Tuning a nanobody against a putative quinol monooxygenase from Litorimonas

The target, possibly one domain of the full protein: MFMIIGQMTMAKEAMGSYAEDVQSLINDVVKEDGCEYYSLTVQDEEAGLISVTEIWSDEDALNVHLKQPWVQAFNEKYMSHLKSHSLKIYDGDYVRDF

The starting nanobody (VHH), our binder: QVQLVESGGGLVQSGDSLRLSCTASGRTDSIYIMGWYRQAPGKRRELVADISISGRTDYADSVKGRFTISRDNTKDTVYLQMNSLKPEDTAVYYCNAYSVSSLLFYWGKGTQVTVSS

This is the structural model for those sequences.
Amino acid sequence: MFMIIGQMTMAKEAMGSYAEDVQSLINDVVKEDGCEYYSLTVQDEEAGLISVTEIWSDEDALNVHLKQPWVQAFNEKYMSHLKSHSLKIYDGDYVRDF
Amino acid sequence: QVQLVESGGGLVQSGDSLRLSCTASGRTDSIYIMGWYRQAPGKRRELVADISISGRTDYADSVKGRFTISRDNTKDTVYLQMNSLKPEDTAVYYCNAYSVSSLLFYWGKGTQVTVSS
């Protein structure tokens, strides 16, 4: 499984529209083949801090996702507001439910 | 933040081979996917092939077995070996790259490939 875990920092003034657009994005992403988990959560609106957790069944599923025109459009809308991020990709296996 | 420069296009005959190359500059340490799209006159831009930093490849059905994508991460360069070229391969070929730092695809200016019958 390909896992993307970390945080992003967005410009504060974009956080309201970002939070709304993210809900619509998630509704579409969870329907994609190989999407096991997908979360973009506003962790601290004042700091512009967003927590990111994504789990994809394999690299092909992630790459198909990244190429979706509506994913590209979402990222293009917010690219000028993205200050930084610390996202990591992990390749690992499910072990068990906790 | 990533700039892409293509080379290797040209005019060839049906059955010939060409090798395209594309070199990235700028924030190249952030590039996850590099690839090639093409656009023929009056048609939509379509994926030809791409390759991730791990070497995972994807090909359009129309080019499988004839085209090979490869990547040199030390030179930030992607190559497309195009064998057994056909007139229907005539298009402008665009390099692209996905940056994890901006979460965007970047595009080159394109290089013309023309295959005469």

Residues are numbered sequentially along each chain, with no antibody numbering scheme. All structures and binding outcomes here are computed rather than measured, and they could be mistaken.

The site is mostly helical. One stretch of the target presents Glu59, Asp60, Leu62, Asn63, Leu66 and Lys67, and another presents Gln72, Asn75, Glu76 and Met79. Nearby are Met8 and His85 in strands, and Leu82 and Leu87 in loops. The nanobody's CDR1 and CDR2 loops meet the first stretch, while CDR3 reaches from the target's Leu66 across to His85.

Each trial makes one or more replacements in the incumbent, the best design so far, and is judged against it.

1. Assume Y32N and D58N are introduced together. Is binding predicted to drop? Yes, sharply. The binder's Tyr32, in CDR1, hydrogen-bonds to the target's Glu59 and Asn63 and rests against Leu62 and Leu66, while Asp58, in CDR2, forms a salt bridge with the target's Lys67. Asparagine has neither the ring nor the charge. The variant cannot be placed reliably, and either replacement could be responsible.

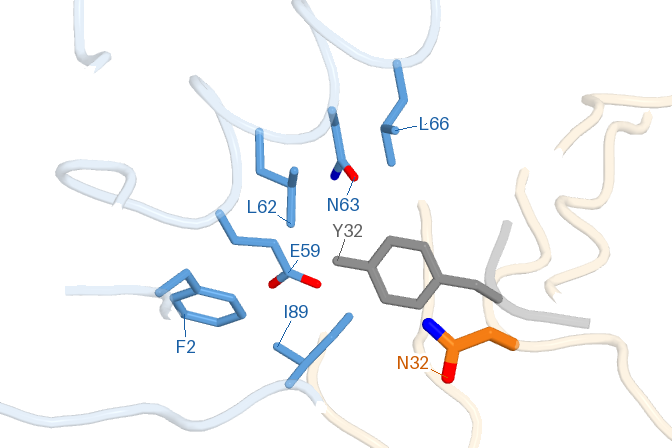
Y32N near the target's Glu59, Leu62, Asn63 and Leu66, with the old side chain in gray, the new one in orange and target residues in blue. Dashes in these pictures mark polar contacts in a single prediction; only those that persist from model to model count as bonds in the text.

2. Should the pair I33S and D50G be avoided? Yes, predicted binding falls a long way. The binder's Ile33, in CDR1, lies against the target's Asn63, and Asp50, in CDR2, pairs with its Lys67. No dependable bound structure emerges. Losing bulk at one position and charge at the other could each contribute.

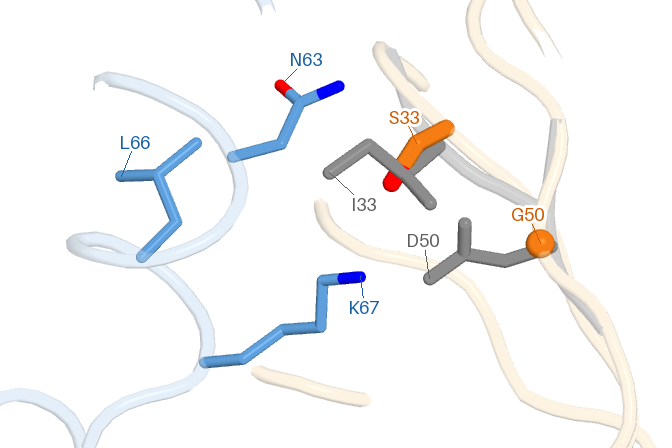
I33S and D50G, with the variant laid onto the earlier design's pose, beside the target's Asn63, Leu66 and Lys67.

3. Relative to the incumbent, is the S52R and S54V variant a tighter or a looser binder? Looser, by prediction. Both CDR2 serines hydrogen-bond to the target's Glu59, and neither replacement keeps that bond. Arg52 does form a salt bridge with the target's Asp60, but Val54 only grazes Glu59. Around the target's Asn63, the binder's Asp50 gains a hydrogen bond while Tyr32 and Ile33 lose their hold. The new charge pair apparently cannot make up for the disruption.

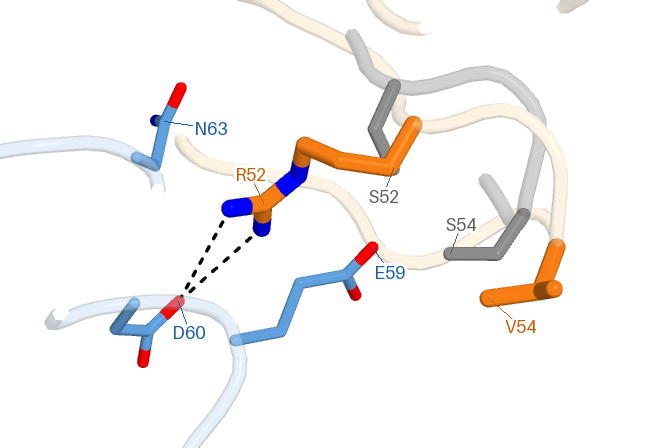
S52R and S54V with the target's Glu59, Asp60 and Asn63.

4. Can the S101L variant out-bind the incumbent? No, the prediction is a tie. The binder's Ser101, in CDR3, only brushes the target's Leu82 and His85. Leu101 hydrogen-bonds to His85 through its backbone, which suggests the larger side chain finds little to do. The incumbent stays.

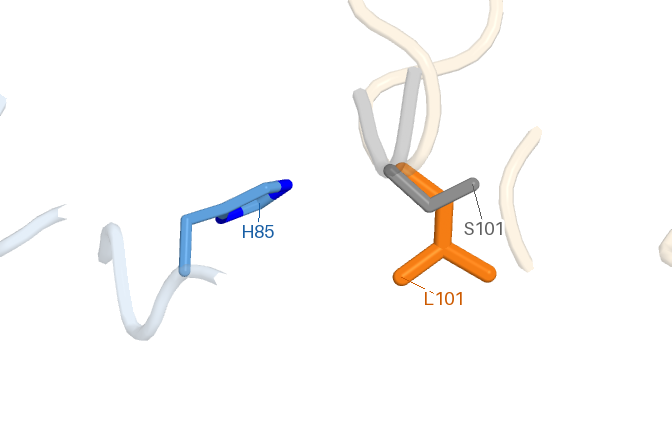
S101L beside the target's His85.

5. What's the verdict on Y98S? Strongly unfavourable, with much weaker predicted binding. The binder's Tyr98, in CDR3, sits against the target's Leu66, and with serine there the complex is no longer modelled with confidence. The ring probably covers that hydrophobic side chain, and it may also support the loop.

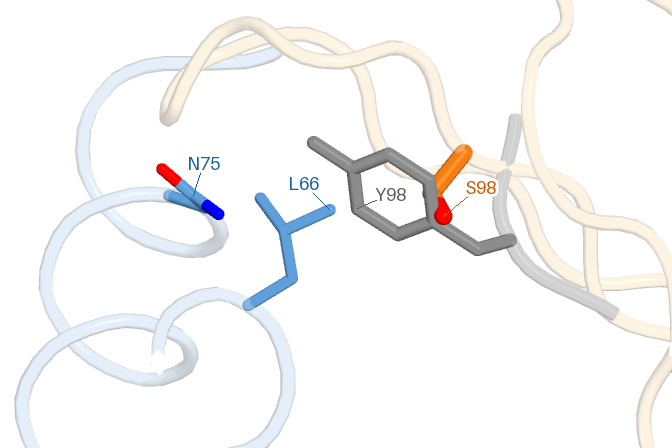
Y98S with the target's Leu66 and Asn75.

6. Assume S101G and S102T go in together. Is binding predicted to drop? No, it stays about level, and neither is carried forward. Gly101 makes a backbone hydrogen bond to the target's His85, and Thr102 skims His85 where Ser102 skimmed Met79. The binder's Tyr32 trades its hydrogen bond to the target's Asn63 for contact with Ile89. These CDR3 side chains seem peripheral.

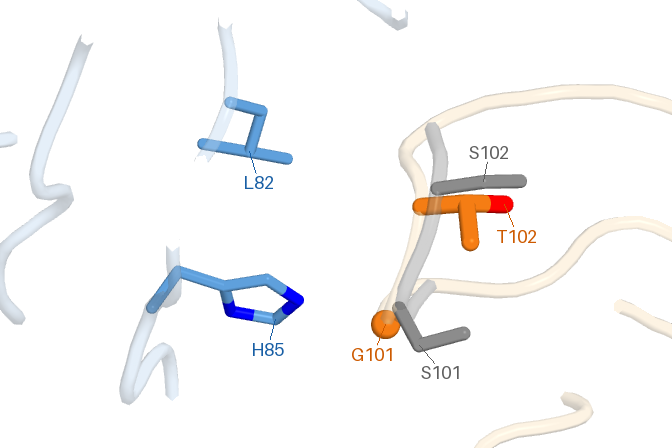
S101G and S102T near the target's Leu82 and His85.

7. Should I33T combined with L104V be avoided? Yes, binding is predicted to weaken. In CDR3, Val104 reaches the same target residues as Leu104: Asn75, Glu76 and Met79. Thr33, however, hardly meets the target's Asn63, and the binder's Tyr32 again gives up its hydrogen bond there while gaining Ile89. The contacts point toward position 33, though this trial cannot separate the replacements.

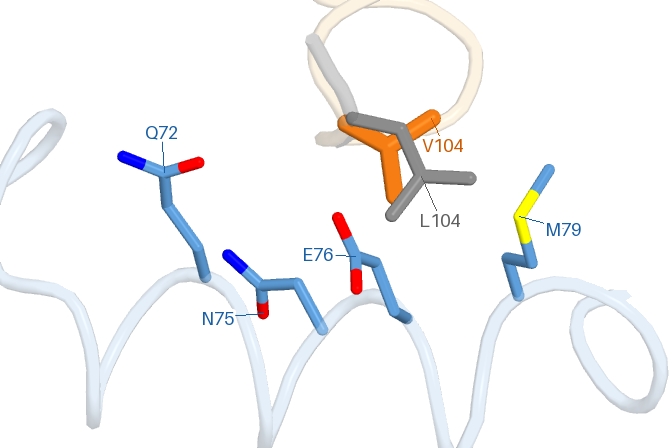
L104V with the target's Gln72, Asn75, Glu76 and Met79.

8. Is the variant with I33T alone a tighter or a looser binder than the incumbent? Far looser, in the prediction, and its position on the target is uncertain. Threonine is smaller and more polar than isoleucine, so the binder may need hydrophobic bulk beside the target's Asn63. The contacts don't explain why the loss is milder when L104V is also present.

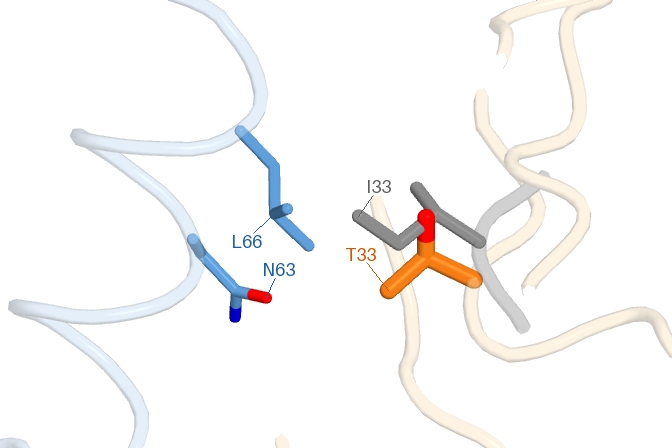
I33T beside the target's Asn63 and Leu66.

9. Can a variant with S101T and L104E out-bind the incumbent? No, it is predicted to fall far short, with no trustworthy placement. The binder's Leu104 lies against the target's Glu76 and Met79, so a glutamate there would face a like charge and a hydrophobic side chain. Since position 101 has tolerated both leucine and glycine, L104E is the likelier cause.

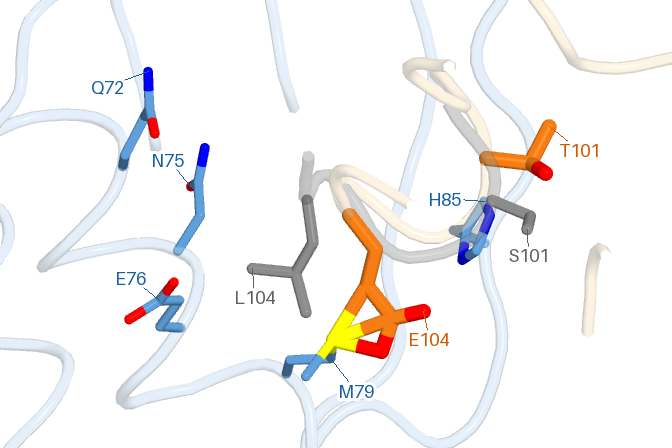
L104E and S101T with the target's Asn75, Glu76, Met79 and His85.

10. What's the verdict on L103H with F105Q? Unfavourable: modelled binding is much weaker. In CDR3, Leu103 touches the target's Asn75 and hydrogen-bonds to it through the backbone, while Phe105 nestles against the target's Leu66, Lys67 and Gln72. The variant has no convincing bound arrangement. Losing the phenyl ring is a plausible reason, but the histidine may share the blame.

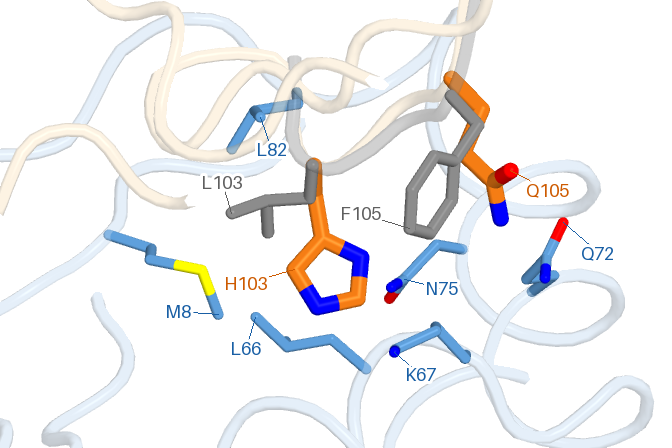
L103H and F105Q, with the variant laid onto the earlier design's pose, near the target's Leu66, Lys67, Gln72 and Asn75.

11. Assume Y32G is introduced. Is binding predicted to drop? Yes, steeply, and the nanobody can no longer be positioned with confidence. Glycine removes the side chain that hydrogen-bonds to the target's Glu59 and Asn63 and covers Leu62 and Leu66. Tyrosine probably suits this mixed patch because it offers both a polar tip and a broad ring.

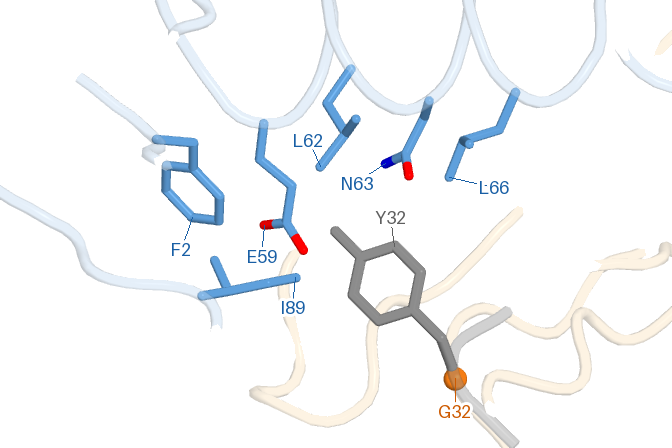
Y32G with the target's Glu59, Leu62, Asn63 and Leu66.

12. Should L103Q be avoided? No, it boosts predicted binding, and this variant becomes the incumbent. Gln103 keeps leucine's contact and backbone hydrogen bond with the target's Asn75, and extends to Leu87. Elsewhere, the binder's Tyr32 picks up the target's Ile89, while Ile33 leaves Asn63 and Val100 loses its backbone bond to His85. The longer reach may be what helps, although the contacts show a trade.

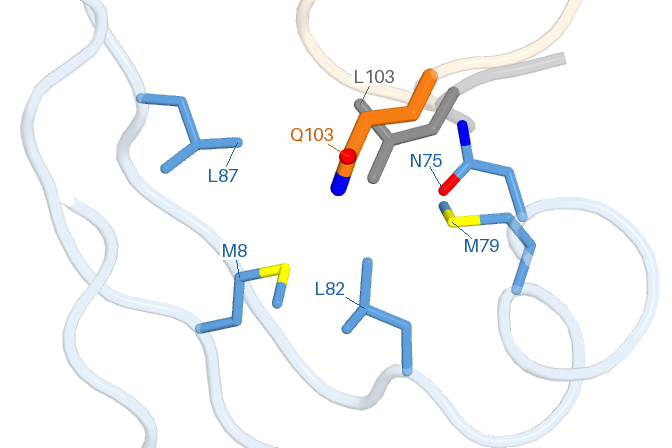
L103Q among the target's Met8, Asn75, Met79, Leu82 and Leu87.

13. Relative to the new incumbent, is the Y32L and V100P variant tighter or looser? Much looser, as modelled. Leu32 retains only the target's Ile89 from tyrosine's spread of contacts. In CDR3, Val100 also rests on Ile89, whereas Pro100 just grazes the target's His85. The binder's Ile33 returns to Asn63, but Gln103 slips off Leu87. Hydrophobicity alone seems a poor substitute for Tyr32, though proline could also distort the loop.

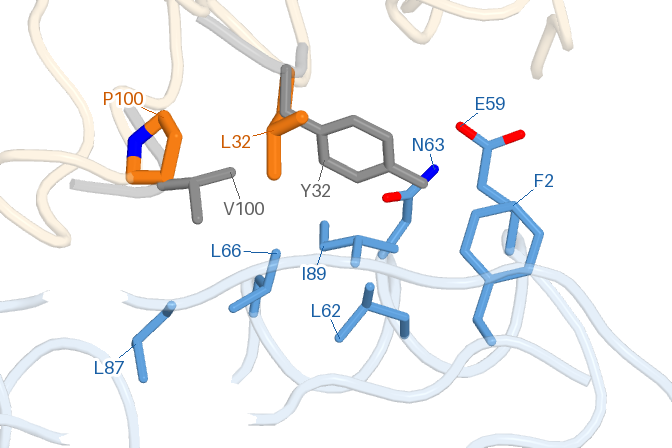
Y32L and V100P with the target's Glu59, Asn63, Leu66, Leu87 and Ile89.

14. Can the S52L variant out-bind the incumbent? No, its predicted binding falls short. Leu52 touches the target's Glu59 but cannot donate serine's hydrogen bond. The binder's Tyr32 also loses its contact against Glu59 and its hydrogen bond to Asn63. This single replacement suggests that a small polar side chain fits best here.

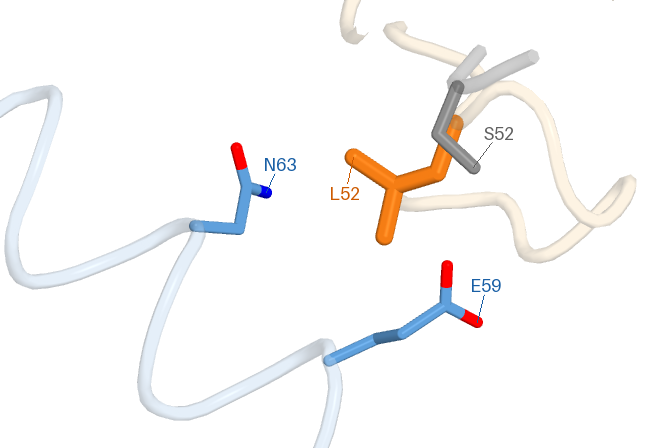
S52L beside the target's Glu59 and Asn63.

15. What's the verdict on V100T with Q103F? Favourable: predicted binding improves, and both are carried forward. Phe103 keeps the hold on the target's Asn75 and Leu87 and adds Leu82 and His85. Thr100 exchanges valine's contact with Ile89 for a backbone hydrogen bond to His85, a bond that the binder's Ser101 gives up. Ile33 regains the target's Asn63, while Tyr32 leaves Leu62 and Ile89. A ring filling a largely hydrophobic corner is an appealing explanation, but neither replacement is tested alone.

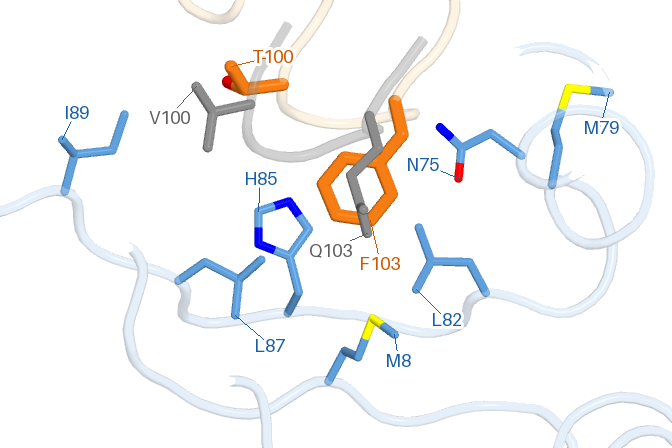
Q103F and V100T with the target's Asn75, Leu82, His85, Leu87 and Ile89.

16. Assume Y32G and F105Y are added to this incumbent. Is binding predicted to drop? Yes, heavily, leaving no credible bound structure. Tyr105 would add a hydroxyl to the ring that meets the target's Leu66, Lys67 and Gln72. But Y32G alone has already produced a similar collapse in the starting design, so we learn little about that hydroxyl.

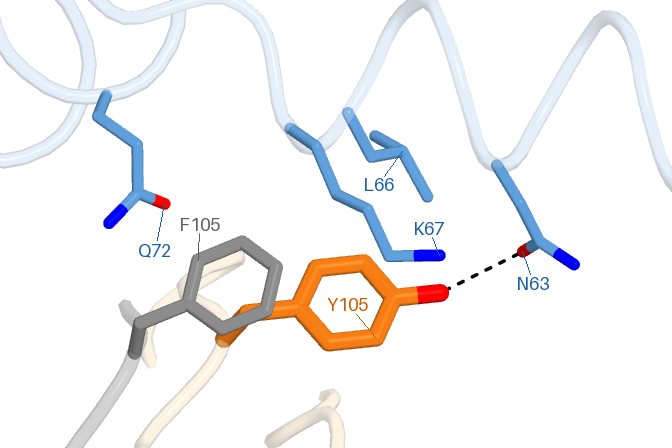
F105Y near the target's Asn63, Leu66, Lys67 and Gln72.

17. Should S52N with F103S be avoided? Yes, computed binding drops. Asn52 keeps the hydrogen bond to the target's Glu59 and adds one to Asn63. Ser103 preserves the backbone bond to the target's Asn75 but loses all of the ring's contacts, including Leu82, His85 and Leu87. New polar links elsewhere, such as a salt bridge from the binder's Arg56 to Glu59, don't rescue the variant. The emptied corner is the likelier cost.

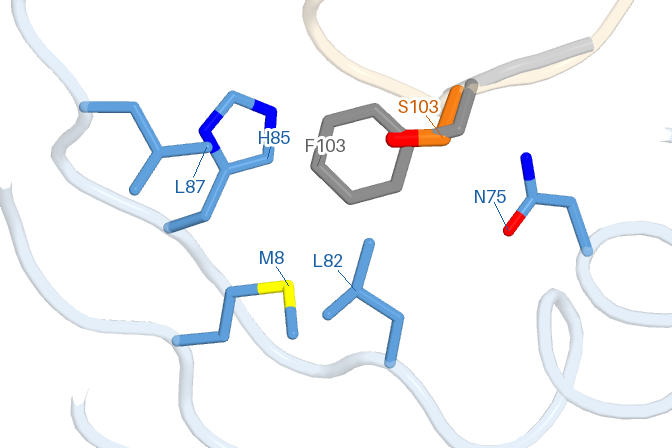
F103S with the target's Met8, Asn75, Leu82, His85 and Leu87.

18. Is the I33L and D58Y variant a tighter or a looser binder than the incumbent? Tighter, by prediction, and it takes over. Leu33 stays against the target's Asn63. Tyr58 gives up aspartate's salt bridge and scarcely reaches the target's Lys67, but the binder's framework residue Leu47 now leans on that lysine. Tyr32 shifts its bulk from the target's Glu59 toward Asn63. A snugger fit may explain the gain, which cannot be assigned to either replacement.

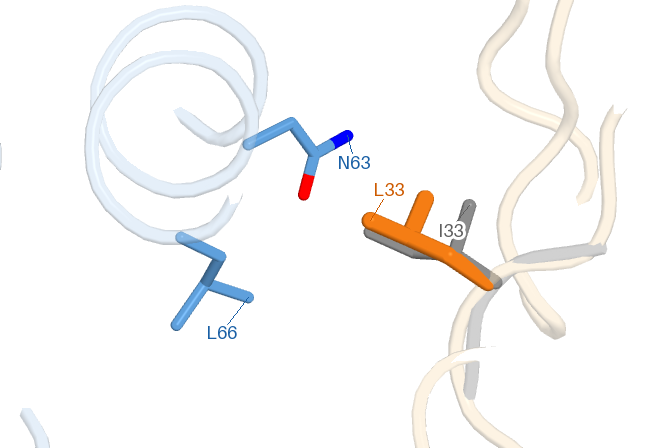
I33L beside the target's Asn63 and Leu66.

19. Can a variant with S52Q and S101G out-bind the incumbent? No, it is predicted to bind far more weakly. Gln52 touches the target's Glu59 but hydrogen-bonds to Asn63 instead. The binder's Tyr32 loses Asn63 altogether, and Leu47 comes off the target's Lys67. Gly101 remains as marginal as serine, so crowding by the glutamine is the more probable cause.

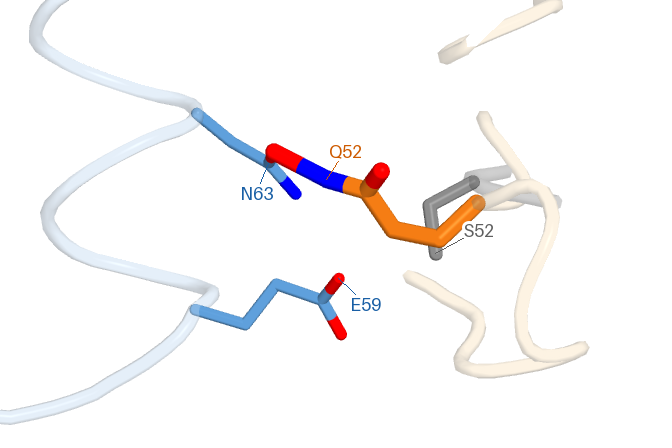
S52Q with the target's Glu59 and Asn63.

The best design overall comes from trial 18 and differs from the start by I33L, D58Y, V100T and L103F. It is predicted to bind far better than the starting nanobody, with a confidently modelled interface.

Its sequence: QVQLVESGGGLVQSGDSLRLSCTASGRTDSIYLMGWYRQAPGKRRELVADISISGRTYYADSVKGRFTISRDNTKDTVYLQMNSLKPEDTAVYYCNAYSTSSFLFYWGKGTQVTVSS

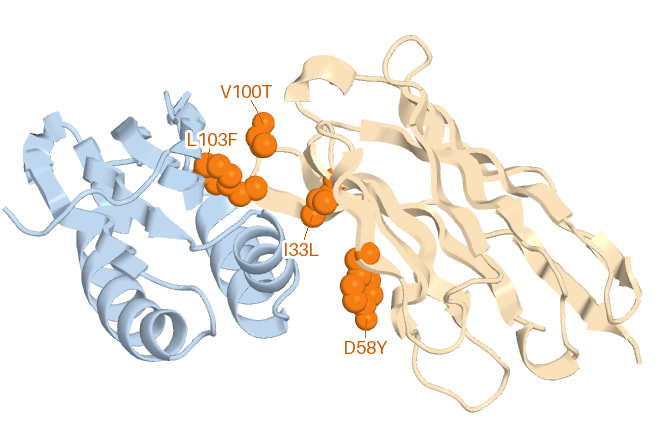
The whole final complex, with the target in pale blue, the binder in pale orange and the side chains that differ from the start as orange spheres.

So what does this target want from a binder? The predictions favor aromatic side chains around the target's Leu66, supplied by the binder's Tyr32, Tyr98 and Phe105. Tyr32 also hydrogen-bonds to the target's Glu59 and Asn63. Stripping Tyr32 or Tyr98 of its ring is very costly even as a lone change, while the case for Phe105 rests on its contacts and on paired replacements. Next door, binder position 33 does best with a branched hydrophobic residue, leucine or isoleucine, and poorly with threonine.

At the target's Glu59, the predictions favor small hydrogen-bond donors, the binder's Ser52 and Ser54. Every variant with something larger at 52 fares worse, though only leucine is tested alone. The best design also keeps salt bridges from the binder's Arg56 to the target's Asp60 and from Asp50 to Lys67. The one from Asp58 appears dispensable.

In CDR3, the predictions favor a side chain at 103 that reaches well beyond the target's Asn75. Glutamine improves on leucine, and in the best design phenylalanine meets the target's Met8, Leu82, His85 and Leu87. Backbone hydrogen bonds from binder positions 100 and 103 tie the loop to His85 and Asn75. Position 104 is best kept hydrophobic, without a negative charge beside the target's Glu76, while 101 and 102 seem to offer room for variation with little predicted reward.